Q: The target is the bacterial UPF0235 protein SmB9_25030: MDTALAALVSTGDTLAVRVTPKARGGERIVVEDTPEGPRARVWVSAPPEDGKANAAVCRLVAKALGLPKSAVSVARGDTSREKLLHIAR

The starting antibody Fv, numbered sequentially along each chain, is: VH: EVQLLESGGGLVQPGGSLRLSCAASGITFSSSQYMYWVRQAPGKGLEWIGSIVGSDGSITYYADSAKGRFTISRDNSKNTLYLQMNSLRAEDTAVYYCARDHSGSLDGSDLWGQGTLVTVSS VL: DIQMTQSPSSLSASVGDRVTITCQASESVIFRLLAWYQQKPGKAPKLLIYRASTLQSGVPSRFSGSGSGTDFTLTISSLQPEDFATYYCQQGASNKRNRITFGGGTKVEIK

A: All structures and binding effects discussed here are computed predictions, not laboratory measurements.

Q: What does heavy-chain Y36F/L106Q with light-chain N98H do?

A: Tyr36 grazes target Arg76, Leu106 packs against target Arg76, Gly77, Glu82 and Leu84, and Asn98 hydrogen-bonds to target Thr14 and Arg76. Predicted affinity falls sharply. Phe36 and Gln106 make no lasting contact, and His98 loses the Arg76 bond, so lost packing and bonding may both contribute.

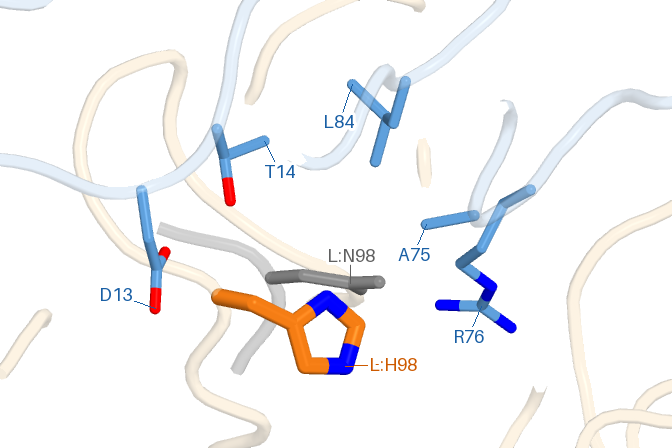
Light-chain N98H near target Thr14 and Arg76, with the old side chain gray, the new orange and target residues blue. Throughout, dashed lines are the polar contacts of just the one model drawn; the text follows the consensus of the predictions, so the two can differ.

Q: And heavy-chain G54L/L106F with light-chain K96V?

A: Gly54 has no steady contact, Leu106 lies against target Arg76 and Leu84, and Lys96 bonds to the backbone of target Leu8, Asp13 and Thr14. The mutant is predicted to be beneficial and becomes the parent sequence. Phe106 additionally reaches target Ser80, Val96 packs against Leu8, and Leu54 stays uninvolved. Better hydrophobic packing is plausible, though no substitution is isolated.

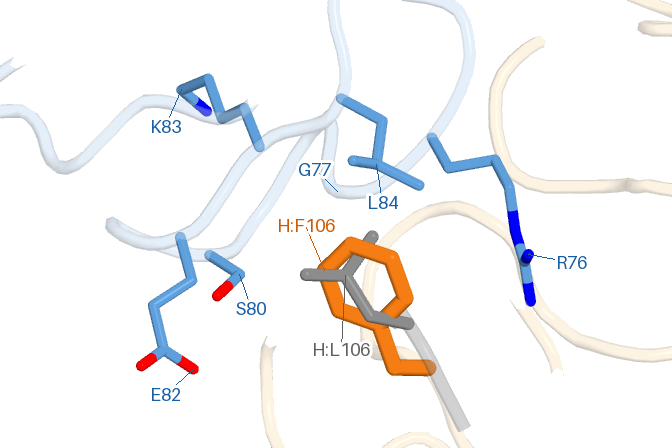
Heavy-chain L106F among target Arg76, Ser80, Glu82 and Leu84.

Q: What about light-chain R32N/V96Y/N98Y?

A: Arg32's backbone bonds to target Glu36, Val96 touches target Leu8, and Asn98 bonds to target Thr14 and Arg76. This is computed to be strongly unfavorable. No reliable pose emerges; two tyrosines may crowd the loop.

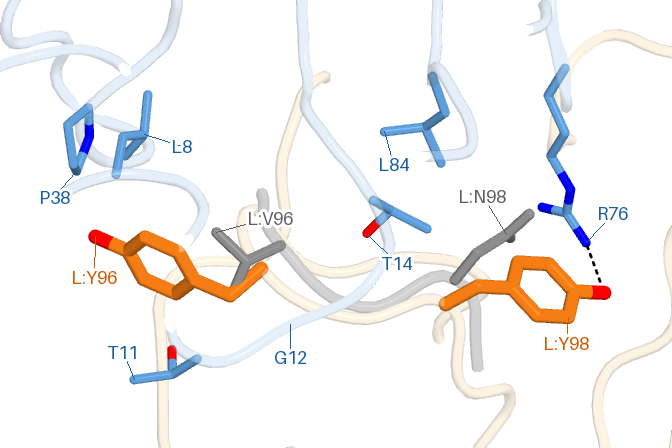
Light-chain V96Y/N98Y near target Leu8, Thr14 and Arg76.

Q: How does heavy-chain I59N/G104R with light-chain N95Y fare?

A: Ile59 touches target His86, Gly104 bonds to target Thr79 and Ser80, and Asn95 to target Ala16 and Pro38. The modelled interaction gets weaker. Asn59 gains hydrogen bonds to target Ser73 and His86, but Arg104 loses the Ser80 bond and Tyr95 the Pro38 bond, perhaps outweighing that gain.

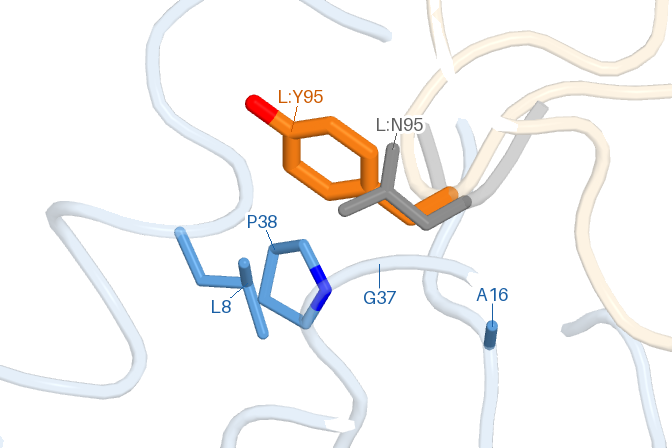
Light-chain N95Y near target Leu8, Ala16 and Pro38.

Q: And heavy-chain S103E/G104D?

A: Ser103 contacts target Arg76 and Gly77, while Gly104 bonds to target Thr79 and Ser80. Predicted affinity rises, making this the parent sequence. Glu103 only grazes Thr79 and Asp104 has no steady partner, but heavy-chain Gln33 now engages target Val74 and Asp78, and heavy-chain Phe106's backbone bonds to Arg76. The benefit may be indirect, through a repositioned loop.

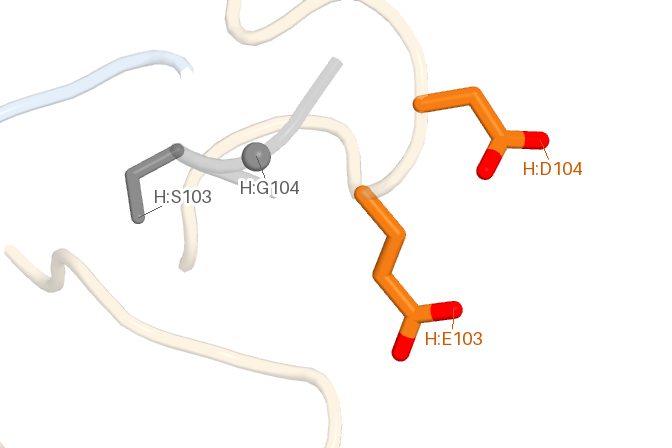
Heavy-chain S103E/G104D, with the old binder overlaid on the new pose.

Q: What about heavy-chain I59G with light-chain V29S/N95Y?

A: Ile59 rests on target His86, Val29 brushes target Glu36, and Asn95 bonds to target Ala16 and Pro38. This is expected to hurt badly. The antibody lacks a dependable placement, possibly from losing isoleucine's packing and asparagine's side-chain bond.

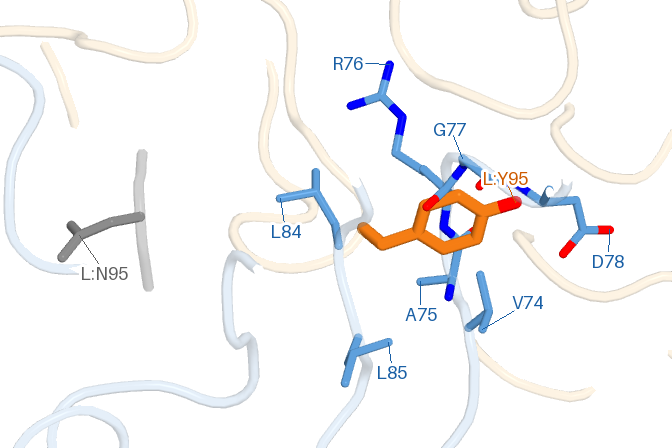
Light-chain N95Y overlaid on the earlier pose, with target Arg76 and Leu84.

Q: And heavy-chain Y34H with light-chain I100K?

A: Tyr34 packs against target Arg76, which Ile100 just reaches. Predicted affinity falls steeply, and no convincing complex forms. Lysine may repel the arginine, while histidine offers it a smaller ring.

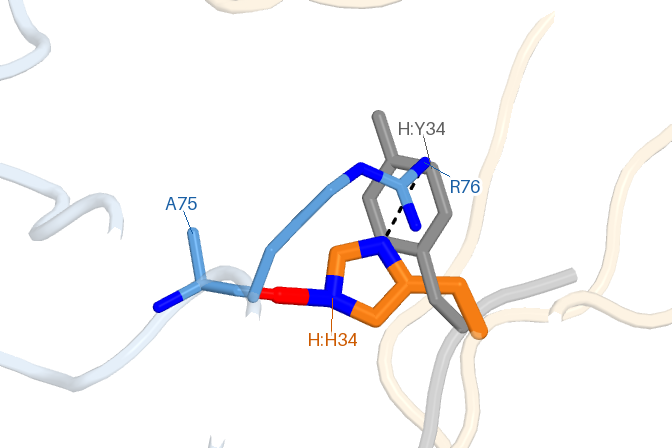
Heavy-chain Y34H beside target Ala75 and Arg76.

Q: What does heavy-chain V53I with light-chain F31S/R97K do?

A: Val53 touches target Ala75, Phe31 covers target Ala16, Arg39, Glu82 and Leu84, and Arg97 bonds to target Thr11's backbone. It is predicted to be highly deleterious. The pose is uncertain, perhaps because serine cannot fill the ring's space.

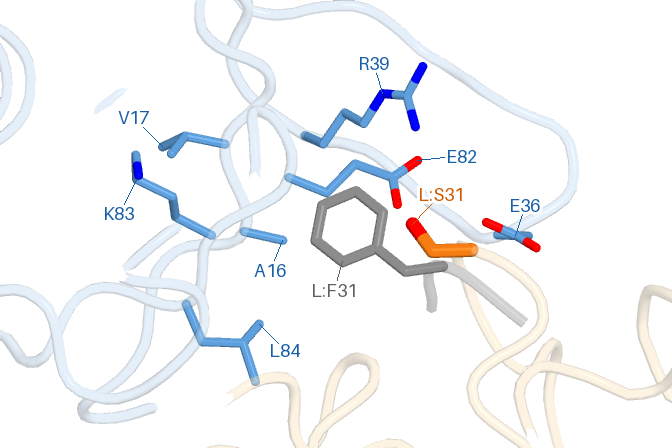
Light-chain F31S overlaid on the earlier pose, near target Ala16, Arg39 and Glu82.

Q: How about heavy-chain Q33Y with light-chain N98Y?

A: Gln33 contacts target Val74 and Asp78; Asn98 bonds to target Thr14 and Arg76. The modelled interaction gets much weaker. Tyr33 disengages, and Tyr98 trades both bonds for packing on Arg76 and a backbone bond to target Asp13. The smaller amides probably fit these polar partners better.

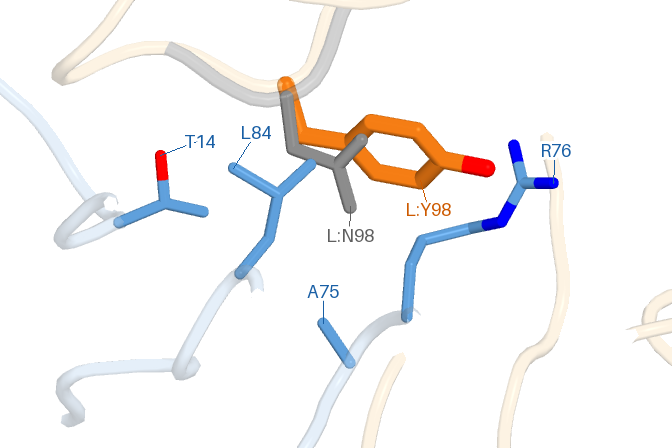
Light-chain N98Y near target Thr14 and Arg76.

Q: And heavy-chain I59K/E103D?

A: Ile59 meets target His86, and Glu103 skims target Thr79. The pair is computed to be very unfavorable, with no trustworthy pose. Burying lysine's charge at a packing site could be costly.

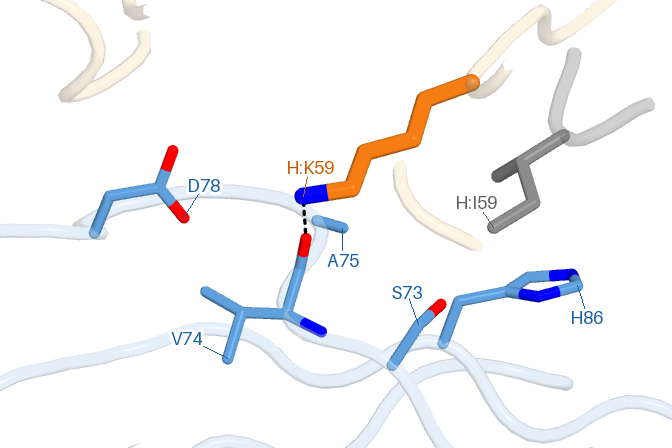
Heavy-chain I59K near target Ser73 and His86.

Q: What about heavy-chain I59V/D101S with light-chain F31V?

A: Ile59 touches target His86, Asp101 forms a salt bridge with target Arg76, and Phe31 covers the patch around target Ala16. Predicted affinity falls greatly, and the placement is unreliable. Losing the charge and shrinking two hydrophobic side chains could all matter.

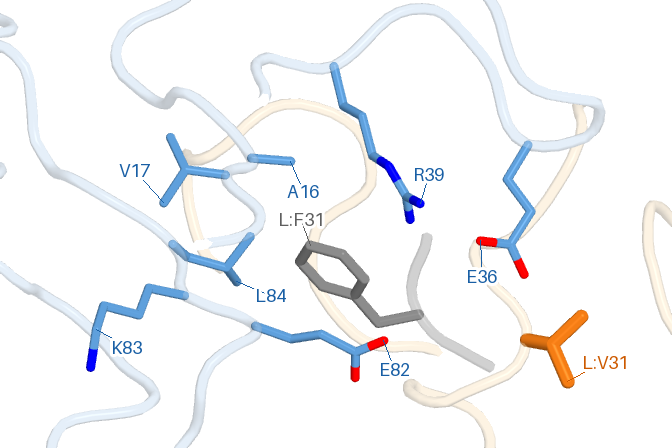
Light-chain F31V overlaid on the earlier pose, near target Ala16, Glu82 and Leu84.

Q: And heavy-chain Q33R with light-chain I30V?

A: Gln33 engages target Val74 and Asp78, while Ile30 packs against target Ala16 and Glu36. This is expected to hurt. Arg33 adds a salt bridge to Asp78, but Val30 hardly reaches its partners and neighboring light-chain bonds disappear, suggesting a loosened loop.

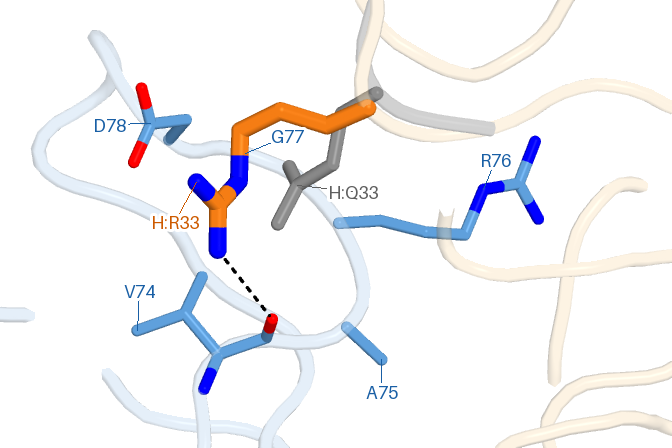
Heavy-chain Q33R near target Val74 and Asp78.

Q: How does light-chain R51H/G92Q/N98E fare?

A: Arg51 forms a salt bridge with target Glu82; Gly92's backbone and Asn98 both bond to target Arg76. The mutant is predicted to be severely deleterious. No credible pose remains, possibly reflecting a broken charge pair and crowding around Arg76.

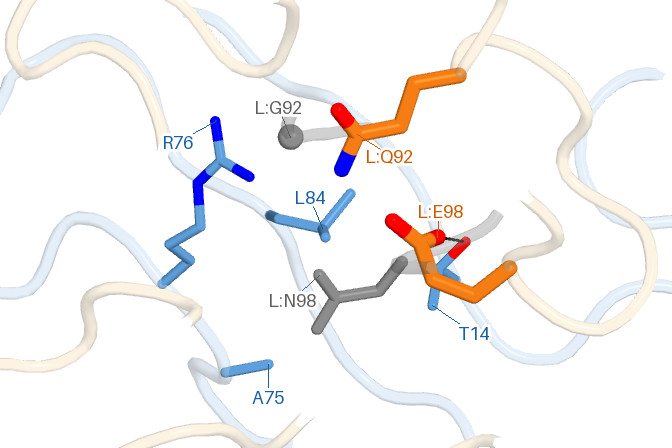
Light-chain G92Q/N98E near target Thr14, Arg76 and Leu84.

Q: What about heavy-chain D101T with light-chain F31L/N95S?

A: Asp101 pairs with target Arg76, Phe31's partners include target Ala16 and Arg39, and Asn95 bonds to target Ala16 and Pro38. The modelled interaction gets far weaker. Thr101 loses the salt bridge, Leu31 misses Ala16 and Arg39, and Ser95 merely touches Pro38. These losses probably add up.

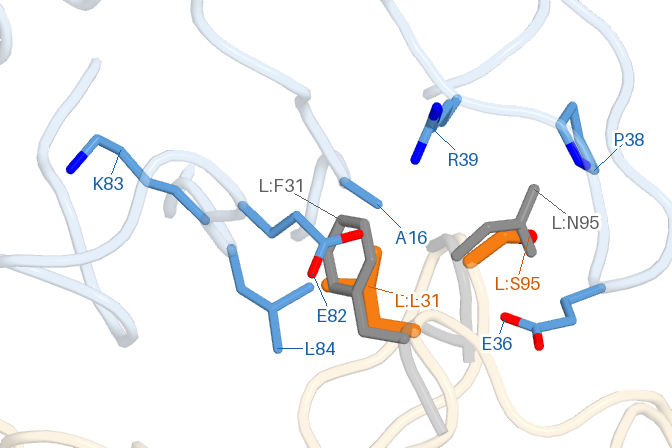
Light-chain F31L/N95S near target Ala16, Pro38 and Arg39.

Q: And light-chain I30L/V96A?

A: Ile30 lies against target Ala16 and Glu36, and Val96 contacts target Leu8 and Thr14. Predicted affinity falls markedly. Both replacements only brush the target, suggesting that shape and size matter beyond hydrophobicity.

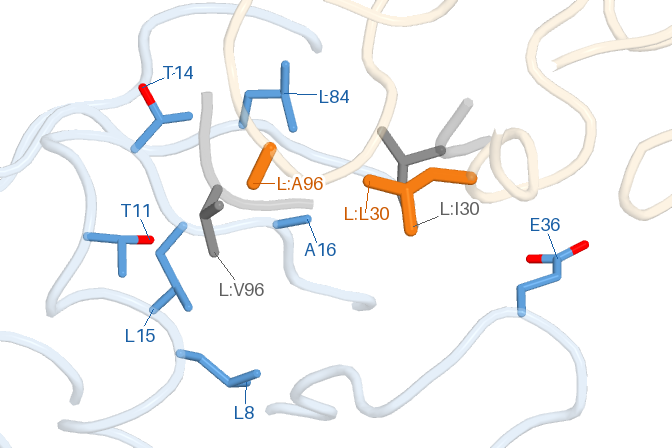
Light-chain I30L/V96A near target Leu8, Thr14, Ala16 and Glu36.

Q: What does light-chain R32K/S94R do?

A: Arg32's backbone bonds to target Glu36, and Ser94 grazes target Leu84. This is computed to be strongly unfavorable, leaving no settled pose. Those modest contacts do not explain it, though arginine may be too bulky at 94.

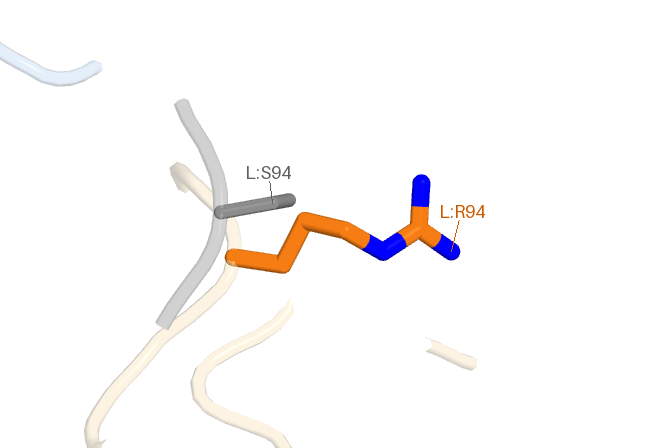
Light-chain S94R overlaid on the earlier pose.

Q: And heavy-chain V53Y/I59L with light-chain I30V?

A: Val53 touches target Ala75, Ile59 target His86, and Ile30 target Ala16 and Glu36. This is expected to hurt considerably. Tyr53 bonds to target Asp78 and Leu59 reaches Ala75 as well as His86, but Val30 loses Glu36 and heavy-chain Gln33 loses its contacts. The tyrosine may displace Gln33.

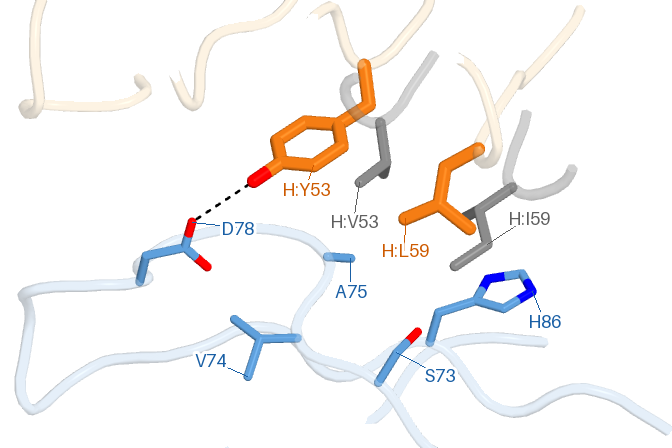
Heavy-chain V53Y/I59L near target Ala75, Asp78 and His86.

Q: Which design is best overall?

A: The one carrying heavy-chain G54L/S103E/G104D/L106F and light-chain K96V, with a confidently modelled interface and predicted binding far better than at the start: VH: EVQLLESGGGLVQPGGSLRLSCAASGITFSSSQYMYWVRQAPGKGLEWIGSIVLSDGSITYYADSAKGRFTISRDNSKNTLYLQMNSLRAEDTAVYYCARDHEDSFDGSDLWGQGTLVTVSS VL: DIQMTQSPSSLSASVGDRVTITCQASESVIFRLLAWYQQKPGKAPKLLIYRASTLQSGVPSRFSGSGSGTDFTLTISSLQPEDFATYYCQQGASNVRNRITFGGGTKVEIK

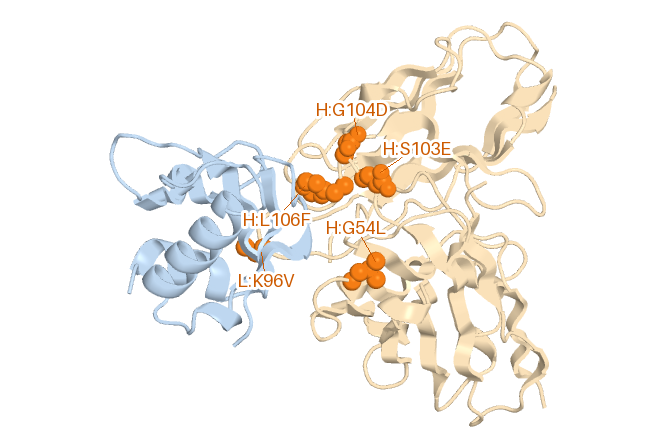
The final complex, with the target pale blue, the binder pale orange and changed side chains as orange spheres.

Q: What does this target want from a binder?

A: The predictions favor surrounding target Arg76 with aromatic heavy-chain Tyr34 and Phe106, acidic heavy-chain Asp101, and hydrogen bonds from light-chain Gly92 and Asn98, while light-chain Arg51 pairs with target Glu82.

They also favor closely fitting hydrophobic side chains: light-chain Ile30 and Phe31 at target Ala16, light-chain Val96 at target Leu8, and heavy-chain Val53 and Ile59 at target Ala75 and His86. Amides at heavy-chain 33 and light-chain 95 suit the target's exposed backbone.

They disfavor shrinking light-chain Phe31, enlarging light-chain Asn95 or Asn98, and removing either salt bridge, and an extra polar contact need not offset lost packing. Since substitutions always come in groups here, each single-position preference remains an inference.